User: The target is the bacterial RNA-binding protein KhpA: MVELVEYIAKNLVENPQKVEITSVKEKDELRITLRVEQNDMGKVIGKQGKIAKAIRSILKAVSLKENIKVNLEIEEIK
The starting antibody Fv is: VH: QVQLQQSGAELMKPGASVKISCKATGYPFPINFLAWVKQRPGHGLEWIGEILPLVSQGNYNEKFKGKATFTADTSSNTAYMQLSSLTSEDSAVYYCARKSLSSIAYDYWGQGTTLTVSS VL: DIQMTQTTSSLSASLGDRVTISCRASQDIDDDLNWYQQKPDGTVKLLIYYADELESGVPSRFSGSGSGTDYSLTISNLEQEDIATYFCQQDDDDTITFGGGTKLEIK

Predicted starting complex, target first:
């Protein structure tokens, strides 16, 4: 799951070297935090959040097959 | 370079079933939604639905539930659409199309597959 | 479902002309509007996405505009290769729908 998010993000951003991903498993939920630099926030969120919604749709489809809840947070690298 | 290569034309009788294929090359096939679109003269373009090949998860237009079934084989990078209980109204050109991860639009289309259903 | 209406089904123009093809949605679609070109041989290409974003490799003589329910595709300086049918498509709903198409012919 984390590798999938990394792959998608690196295909969308201009600076793939600044893509950071962390995850925490809480019971039956995997919480993934994707961090990109400020200049790339728009490329992973998109207008009206459309790209972020598409990424979450992919993760939801995979989470159903793997029978695990997945939550994606998108943040700027500090 | 991205390519979607569809199977050839089909001539079928009413009541039969047919399976149309779409072989993808040049991109990560499992993680891009792939859509199926129907085109009849006078009816324009109709979205049948889409599949996420990684998990074979299909999202169907309600009009085509029970008519169309999507599958995908990630080992061969090939998507399939089966049409059941064929009638003359199923005669059309059918396209597969890839949804872009960056534009969320159908940026690559197959060449089309002509289906003719006649008695 | 969101209905997409292209009132003009066919359009005739001269080489070098500027033409505008209109598309109307039955409700506000928040710029979730794409334009496609279908050549006479059946080949389909994406031209414009998200109402006004030009797809890579598409000539700059193509442009999109509009918002809300009303959208347009403009082709400036028409060329022979622009003979095609143009479709709009919305992606604001769970069910994707297309306009009826506008066939462009060049005299």
């Amino acid at each position: 799951m984390v590798e999938l998010v990394e792959y998608i993000a690196k295909n969308l951003v201009e600076n793939p070297q600044k893509v950071e991903i962390t995850s925490v498993k809480e019971k039956d939920e995997l919480r993934i935090t994707l961090r990109v630099e400020q200049n790339d926030m728009g490329k992973v969120i998109g207008k009206q959040g459309k790209i972020a919604k598409a990424i979450r749709s992919i993760l939801k489809a995979v989470s159903l097959k793997e029978n695990i809840k997945v939550n994606l947070e998108i943040e700027e690298i500090k | 370079q991205v390519q979607l290569q569809q199977s050839g034309a089909e001539l079928m009788k009413p009541g039969a079933s047919v399976k149309i294929s779409c072989k993808a090359t040049g991109y990560p096939f499992p993680i891009n939604f792939l859509a199926w679109v129907k085109q009849r003269p006078g009816h324009g373009l109709e979205w049948i639905g889409e599949i996420l090949p990684l998990v074979s998860q299909g999202n169907y237009n309600e009009k085509f539930k029970g008519k169309a079934t999507f599958t995908a084989d990630t080992s061969s990078n090939t998507a399939y659409m089966q049409l059941s209980s064929l009638t003359s109204e199923d005669s059309a050109v059918y396209y597969c199309a890839r949804k872009s991860l960056s534009s969320i639009a159908y940026d690559y289309w197959g060449q089309g597959t002509t289906l003719t259903v006649s008695s | 479902d969101i209905q997409m209406t292209q009132t003009t089904s066919s359009l005739s123009a001269s080489l070098g002309d500027r033409v505008t093809i209109s598309c109307r949605a039955s409700q506000d679609i928040d710029d979730d509007l794409n334009w496609y070109q279908q050549k006479p041989d059946g080949t389909v290409k994406l031209l414009i996405y998200y109402a006004d974003e030009l797809e890579s490799g598409v000539p700059s003589r193509f442009s999109g505009s509009g918002s809300g329910t009303d959208y347009s595709l403009t082709i400036s300086n028409l060329e022979q290769e622009d003979i095609a049918t143009y479709f709009c498509q919305q992606d604001d709903d769970d069910t994707i729908t297309f306009g009826g198409g506008t066939k462009l012919e060049i005299k």
How does it sit on the target?

Expert: Every structure and binding effect here is a model's prediction, untested by any assay. Binder residues carry H: (heavy) or L: (light), target residues have no prefix, and numbering is sequential along each chain.

The heavy chain covers a largely nonpolar helical surface. H:P28 and H:I31 rest on Y7, H:L52 on I58, and H:Q57 on A61. H:V55 meets A61, V62 and K65, while H:I104 meets K50, I51 and A54. The light chain faces lysines: L:D32 pairs with K50, L:D52 and L:E53 pair with K47, and L:Y50 leans on K47.

User: The first candidate has P to N at position H:28, L to V at H:101, Y to I at L:50 and D to G at L:91. H:P28 touches Y7 and L:Y50 touches K47; H:L101 grazes L12, I51 and I58, and L:D91 grazes K50. Is it affinity-enhancing, affinity-reducing or neutral?

Expert: Affinity-enhancing, by prediction, so it becomes the parent sequence. H:N28 hydrogen-bonds to Y7, H:V101 settles against L12, and L:G91 brushes K53. L:I50 touches K47 and K50, with a backbone hydrogen bond to K47. H:F33 gains S57, I58 and A61, while H:I104 loses A54. The loops may seat better, but no substitution can be credited alone.

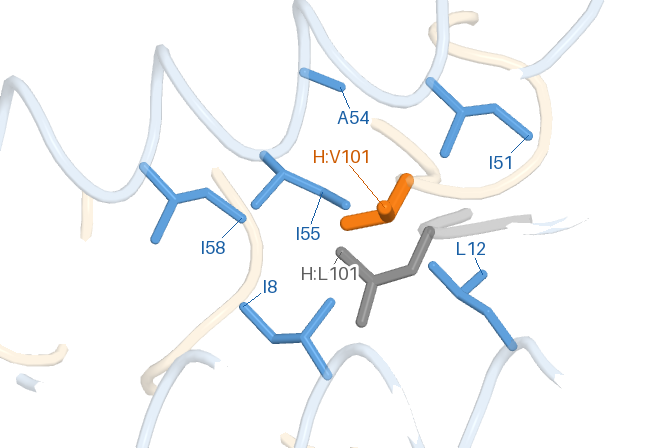
L to V at H:101, with the old side chain gray, the new one orange, and target residues including L12, I51 and I58 blue. Only one of the repeated predictions is pictured each time, with dashes for its possible hydrogen bonds; the text counts only contacts that most of the models share.

User: H:L54 lies against L4, and H:V55 against V62 and K65. Would L to F at position H:54 with V to T at H:55 hurt binding?

Expert: Yes, it's predicted to hurt badly, and no reliable pose emerges. Extra bulk near L4 or a hydroxyl beside nonpolar V62 could be responsible.

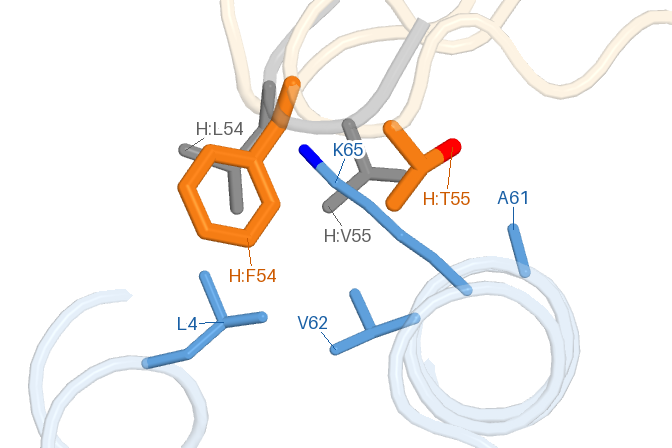
L to F at H:54 and V to T at H:55, with L4, V62 and K65.

User: L:D92 has a salt bridge and a backbone hydrogen bond to K53. Does D to E at position L:92 strengthen or weaken binding?

Expert: Neither; predicted binding stays about the same, and the parent sequence stands. The longer acid keeps both links and also reaches K50, but L:D32 loses its packing there, perhaps cancelling the gain.

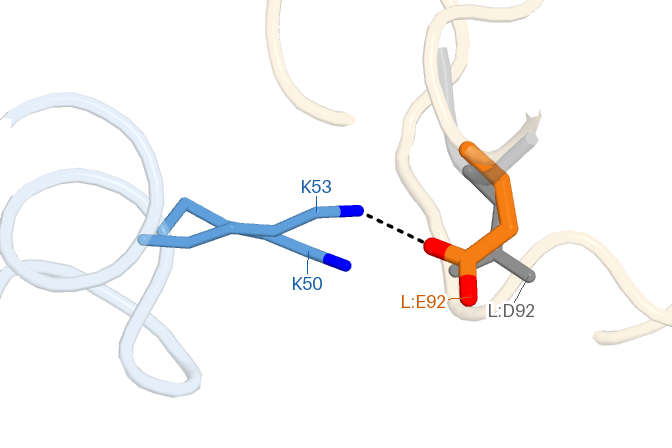
D to E at L:92, with K50 and K53.

User: Take F to Y at position H:33, L to M at H:34, I to Y at L:50 and D to Y at L:92. H:F33 covers S57, I58 and A61, H:L34 has no stable contact, L:I50 meets K47 and K50, and L:D92 pairs with K53. Is the target held more firmly than by the parent sequence?

Expert: No, far less firmly in the prediction, with no dependable pose. Crowding by the tyrosines or the loss of an acid may contribute.

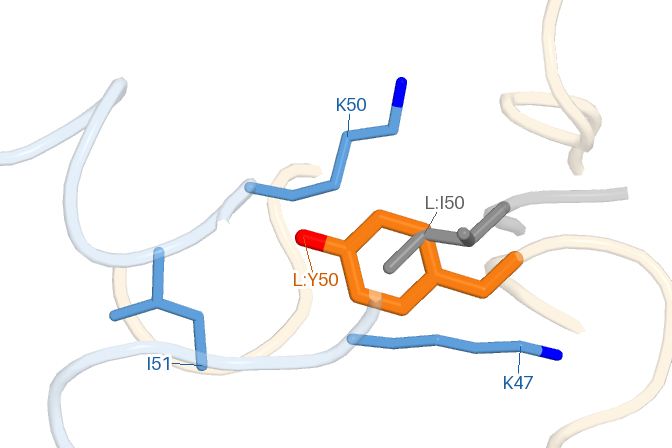
I to Y at L:50, with K47, K50 and I51.

User: Consider F to L at position H:33, V to M at H:101, I to M at L:29 and D to A at L:31. H:F33 has those same partners, H:V101 touches L12, L:I29 skims K50, and L:D31 hydrogen-bonds to Q48. Should affinity increase?

Expert: No; a large decrease is expected. The placement is uncertain, though losing both an aromatic ring and a hydrogen-bonding group is plausibly costly.

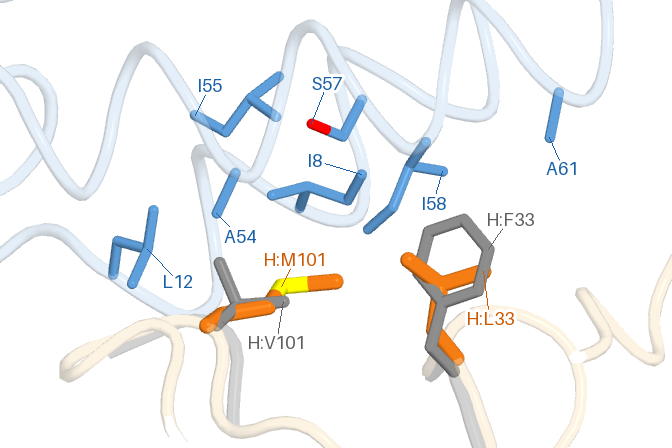
V to M at H:101 and F to L at H:33, with L12, S57, I58 and A61.

User: H:I104 now rests only on K50. Classify I to V at position H:104.

Expert: Predicted to be affinity-enhancing, and it joins the parent sequence. H:V104 touches both K50 and I51, suggesting that a smaller side chain fits closer to this helix.

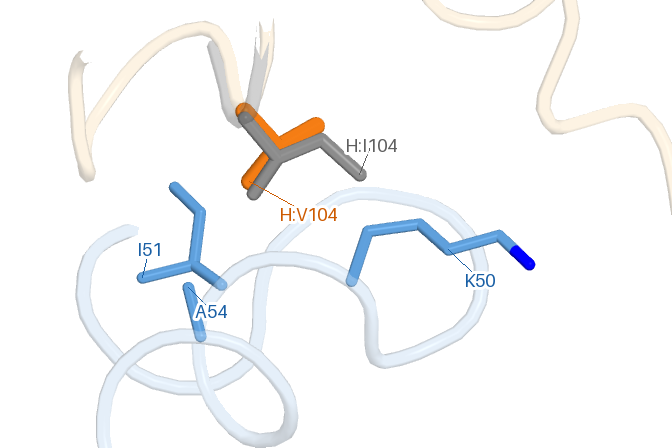
I to V at H:104, with K50, I51 and A54.

User: H:I31 touches L4 and Y7, H:L52 touches I58 and A61, H:V101 meets L12, and L:D30 pairs with K50. Would I to Q at position H:31, L to F at H:52, V to Y at H:101 and D to N at L:30 hurt?

Expert: Yes, severely, according to the prediction, which gives no trustworthy pose. The rings may overfill the nonpolar surface, while the amides give up a hydrophobic side chain and a charge.

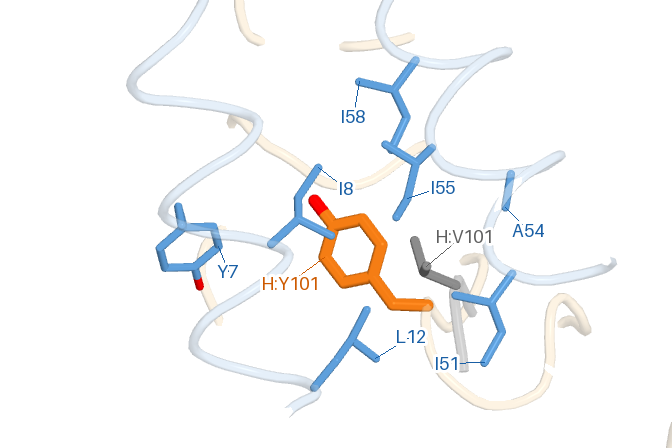
V to Y at H:101, with target residues including I8, L12 and I58.

User: L:E53 lies against K47 and forms a salt bridge with it. Does E to R at position L:53 strengthen or weaken binding?

Expert: It is predicted to weaken it. L:R53 still touches K47, but two positive charges now sit close together, probably turning attraction into repulsion.

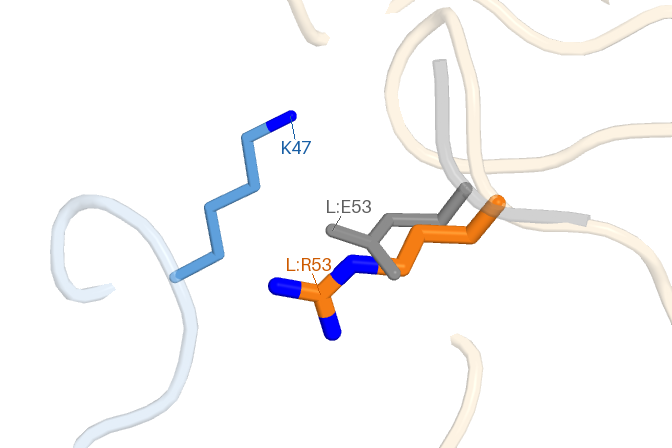
E to R at L:53, with K47.

User: H:F33 spans S57, I58 and A61. I'm curious whether F to Q at position H:33 gives a firmer hold.

Expert: No, the modelled hold is less firm. H:Q33 hydrogen-bonds to S57 but loses the ring's packing, and the polar bond apparently cannot repay leaving I58 and A61 less covered.

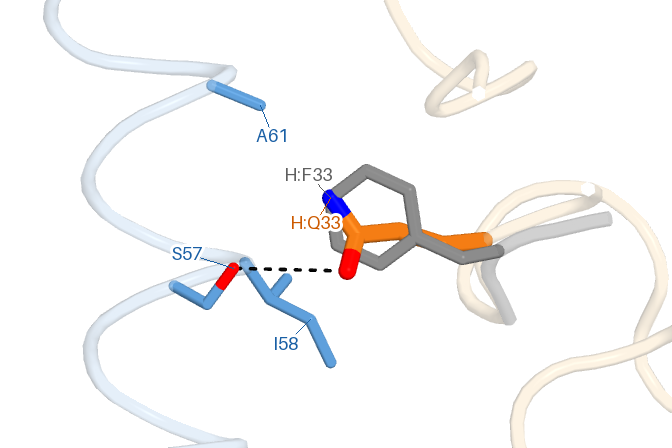
F to Q at H:33, with S57, I58 and A61.

User: Returning to the acid paired with K47, is E to W at position L:53 expected to increase affinity?

Expert: No; a large decrease is expected. L:W53 touches K47 without a salt bridge. Both replacements point to the negative charge mattering, though the contacts don't explain why tryptophan fares worse than arginine.

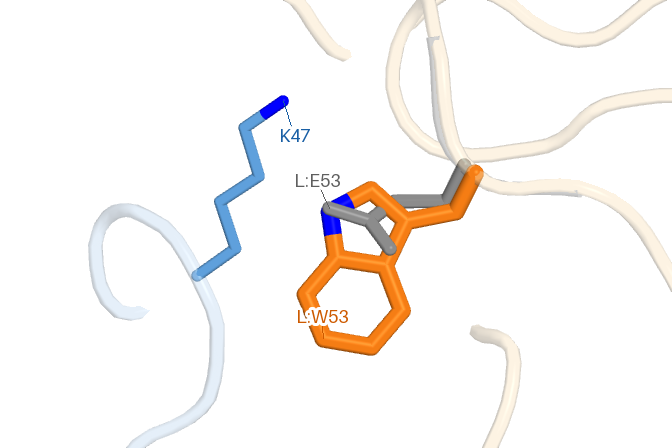
E to W at L:53, with K47.

User: H:V101 sits against L12, and L:I96 has no lasting contact. Classify V to L at position H:101 with I to L at L:96.

Expert: Affinity-reducing, as computed. H:L101 loses L12 and only brushes I8, I51 and I58, although H:V104 gains A54. L:L96 still makes no lasting contact, so a poorer fit at H:101 is the likelier cause, though it isn't isolated.

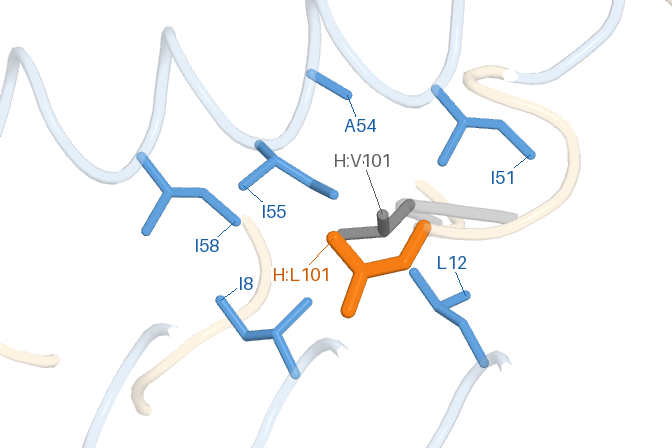
V to L at H:101, with I8, L12, I51 and I58.

User: In the current parent sequence, H:N32 has no stable contact and L:D92 only grazes K50 and K53. Would N to L at position H:32 with D to E at L:92 hurt?

Expert: No, it's actually predicted to help, and both substitutions enter the parent sequence. L:E92 forms salt bridges with both lysines and a backbone hydrogen bond to K53, while H:L32 gains no steady partner. Glutamate's reach may help, but it is neutral alone in the earlier parent sequence, so H:L32 or the changed background may matter too.

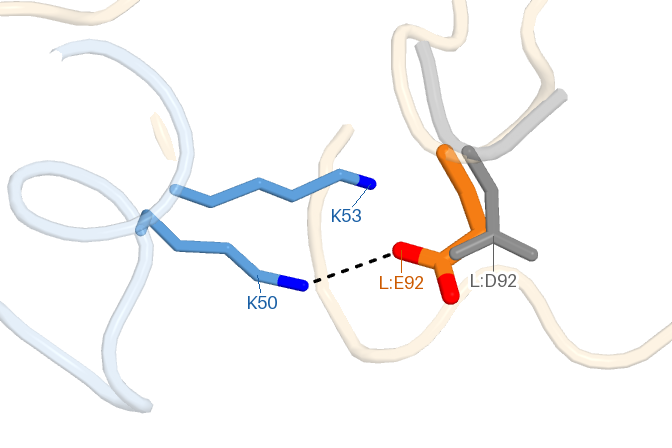
D to E at L:92, beside K50 and K53.

User: L:D94 has no consistent partner on the target. Does D to E at position L:94 strengthen or weaken binding?

Expert: Neither; computed binding is about the same, so it isn't kept. L:E94 just reaches K60, probably too loosely to matter, and H:L54 loses L4.

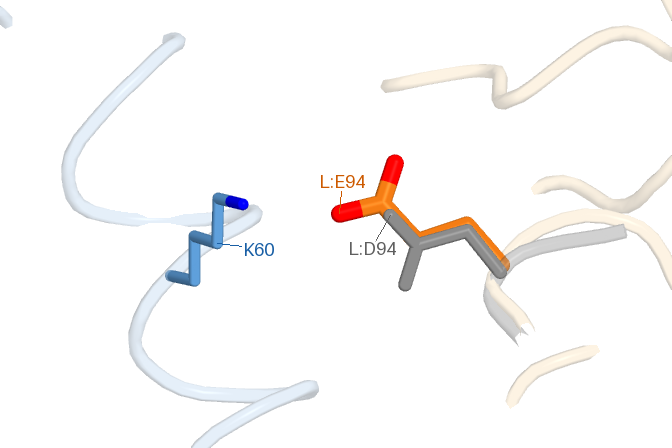
D to E at L:94, with K60.

User: H:V55 lies against V62 and K65, and L:I29 skims K50. Does V to H at position H:55 with I to V at L:29 leave the target more firmly bound?

Expert: No, much less firmly, as modelled. H:H55 keeps both partners and adds a hydrogen bond to E66, but L:V29 and L:D32 slip from K50, and H:L54 from L4. The larger histidine may shift the binder, though either substitution could contribute.

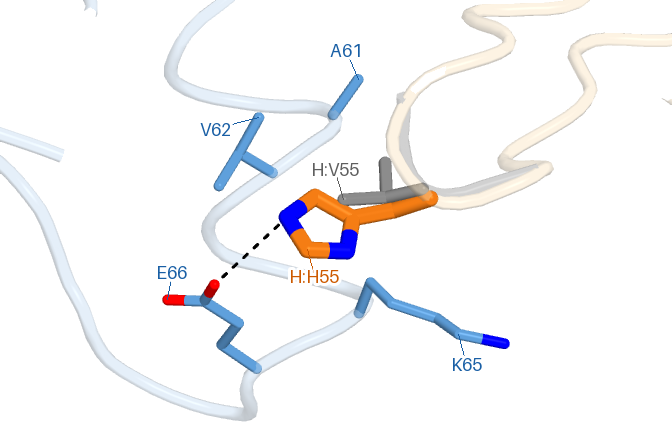
V to H at H:55, with V62, K65 and E66.

User: Take F to I at position H:33, V to D at H:55, D to Y at L:30 and D to W at L:32. H:F33 covers S57, I58 and A61, H:V55 meets V62 and K65, and both aspartates engage K50. Should affinity increase?

Expert: No; a steep drop is expected, with no credible pose. Plausibly, a charge suits V62 poorly, isoleucine cannot replace the ring, and K50 misses its acids.

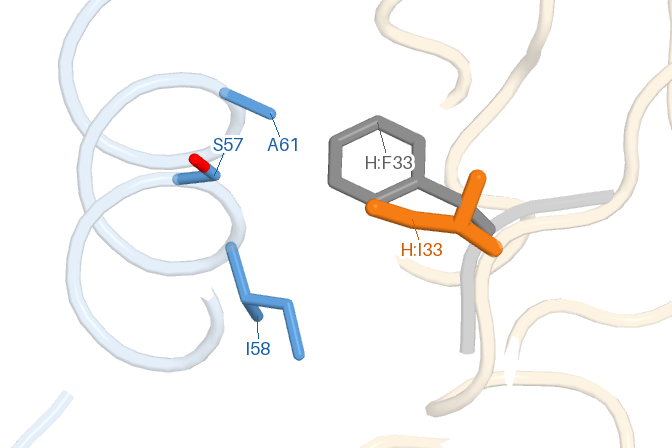
F to I at H:33, laid onto the parent sequence's pose, with S57, I58 and A61.

User: H:L52 presses on I58 and A61. Classify L to A at position H:52.

Expert: Strongly affinity-reducing, by prediction. H:A52 scarcely reaches A61, and L:E92 loses its backbone hydrogen bond to K53. H:I31 gains I8 and H:V55 gains A61, but alanine probably leaves a gap over I58.

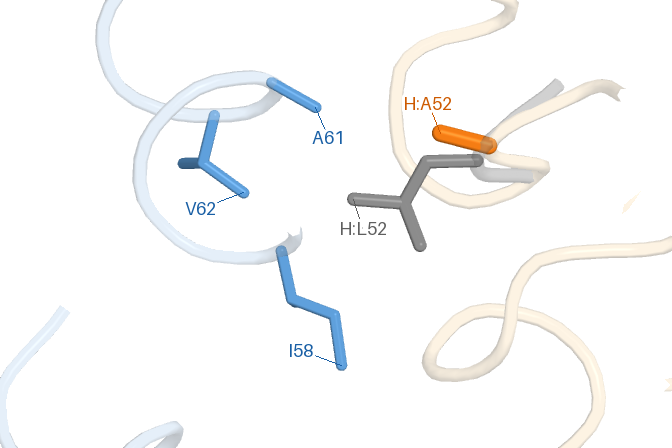
L to A at H:52, with I58, A61 and V62.

User: H:V104 touches K50 and I51. Would V to P at position H:104 hurt?

Expert: No, it's predicted to help, and it is carried forward. H:P104 keeps only K50, and L:D31 loses its packing on Q48, but K53 gains a salt bridge from L:D32 and a backbone hydrogen bond from L:G91. Compact, rigid proline may shape the loop so that the light chain seats better.

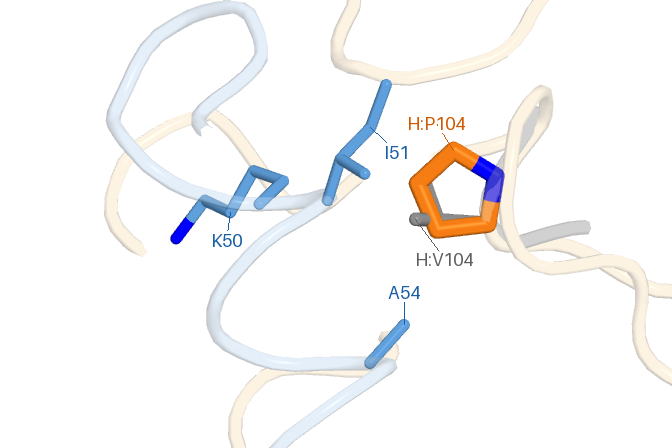
V to P at H:104, with K50, I51 and A54.

User: Which design is best overall, and what does this target want?

Expert: That proline candidate, predicted to bind far better than the start, and with a confidently modelled interface: VH: QVQLQQSGAELMKPGASVKISCKATGYNFPILFLAWVKQRPGHGLEWIGEILPLVSQGNYNEKFKGKATFTADTSSNTAYMQLSSLTSEDSAVYYCARKSVSSPAYDYWGQGTTLTVSS VL: DIQMTQTTSSLSASLGDRVTISCRASQDIDDDLNWYQQKPDGTVKLLIYIADELESGVPSRFSGSGSGTDYSLTISNLEQEDIATYFCQQGEDDTITFGGGTKLEIK

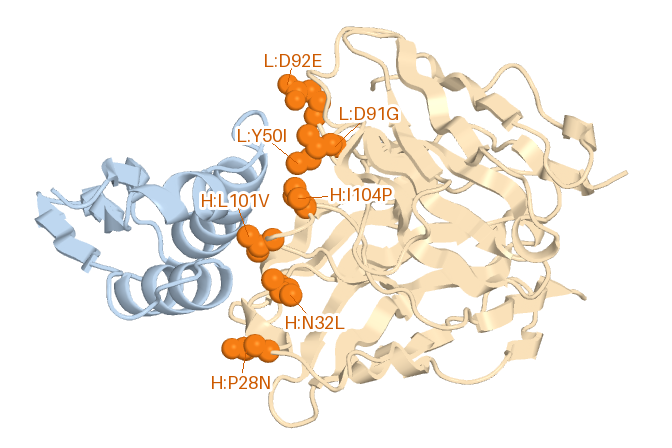
The whole final complex, with the target pale blue, the binder pale orange, and side chains that differ from the start as orange spheres.

It carries the new residues H:N28, H:L32, H:V101, H:P104, L:I50, L:G91 and L:E92.

The predictions favor closely fitted nonpolar side chains on the helices, most clearly the ring of H:F33 and the bulk of H:L52 over I58 and A61, plus a compact residue at H:104. H:V101 on L12, H:V55 on V62, and H:I31 and hydrogen-bonding H:N28 at Y7 complete that surface, though their support comes from combined substitutions.

Around the lysines, they favor acids: L:D30, L:D32 and L:E92 for K50 and K53, and L:D52 and L:E53 for K47, although L:E53 touches it without a salt bridge in the final model.

They disfavor shrinking H:L52, trading the ring of H:F33 for a polar side chain, and putting a positive or bulky aromatic residue at L:53. Candidates that enlarge H:V101 or make H:V55 polar also fare worse, and a new hydrogen bond is no assurance of a gain when packing is lost.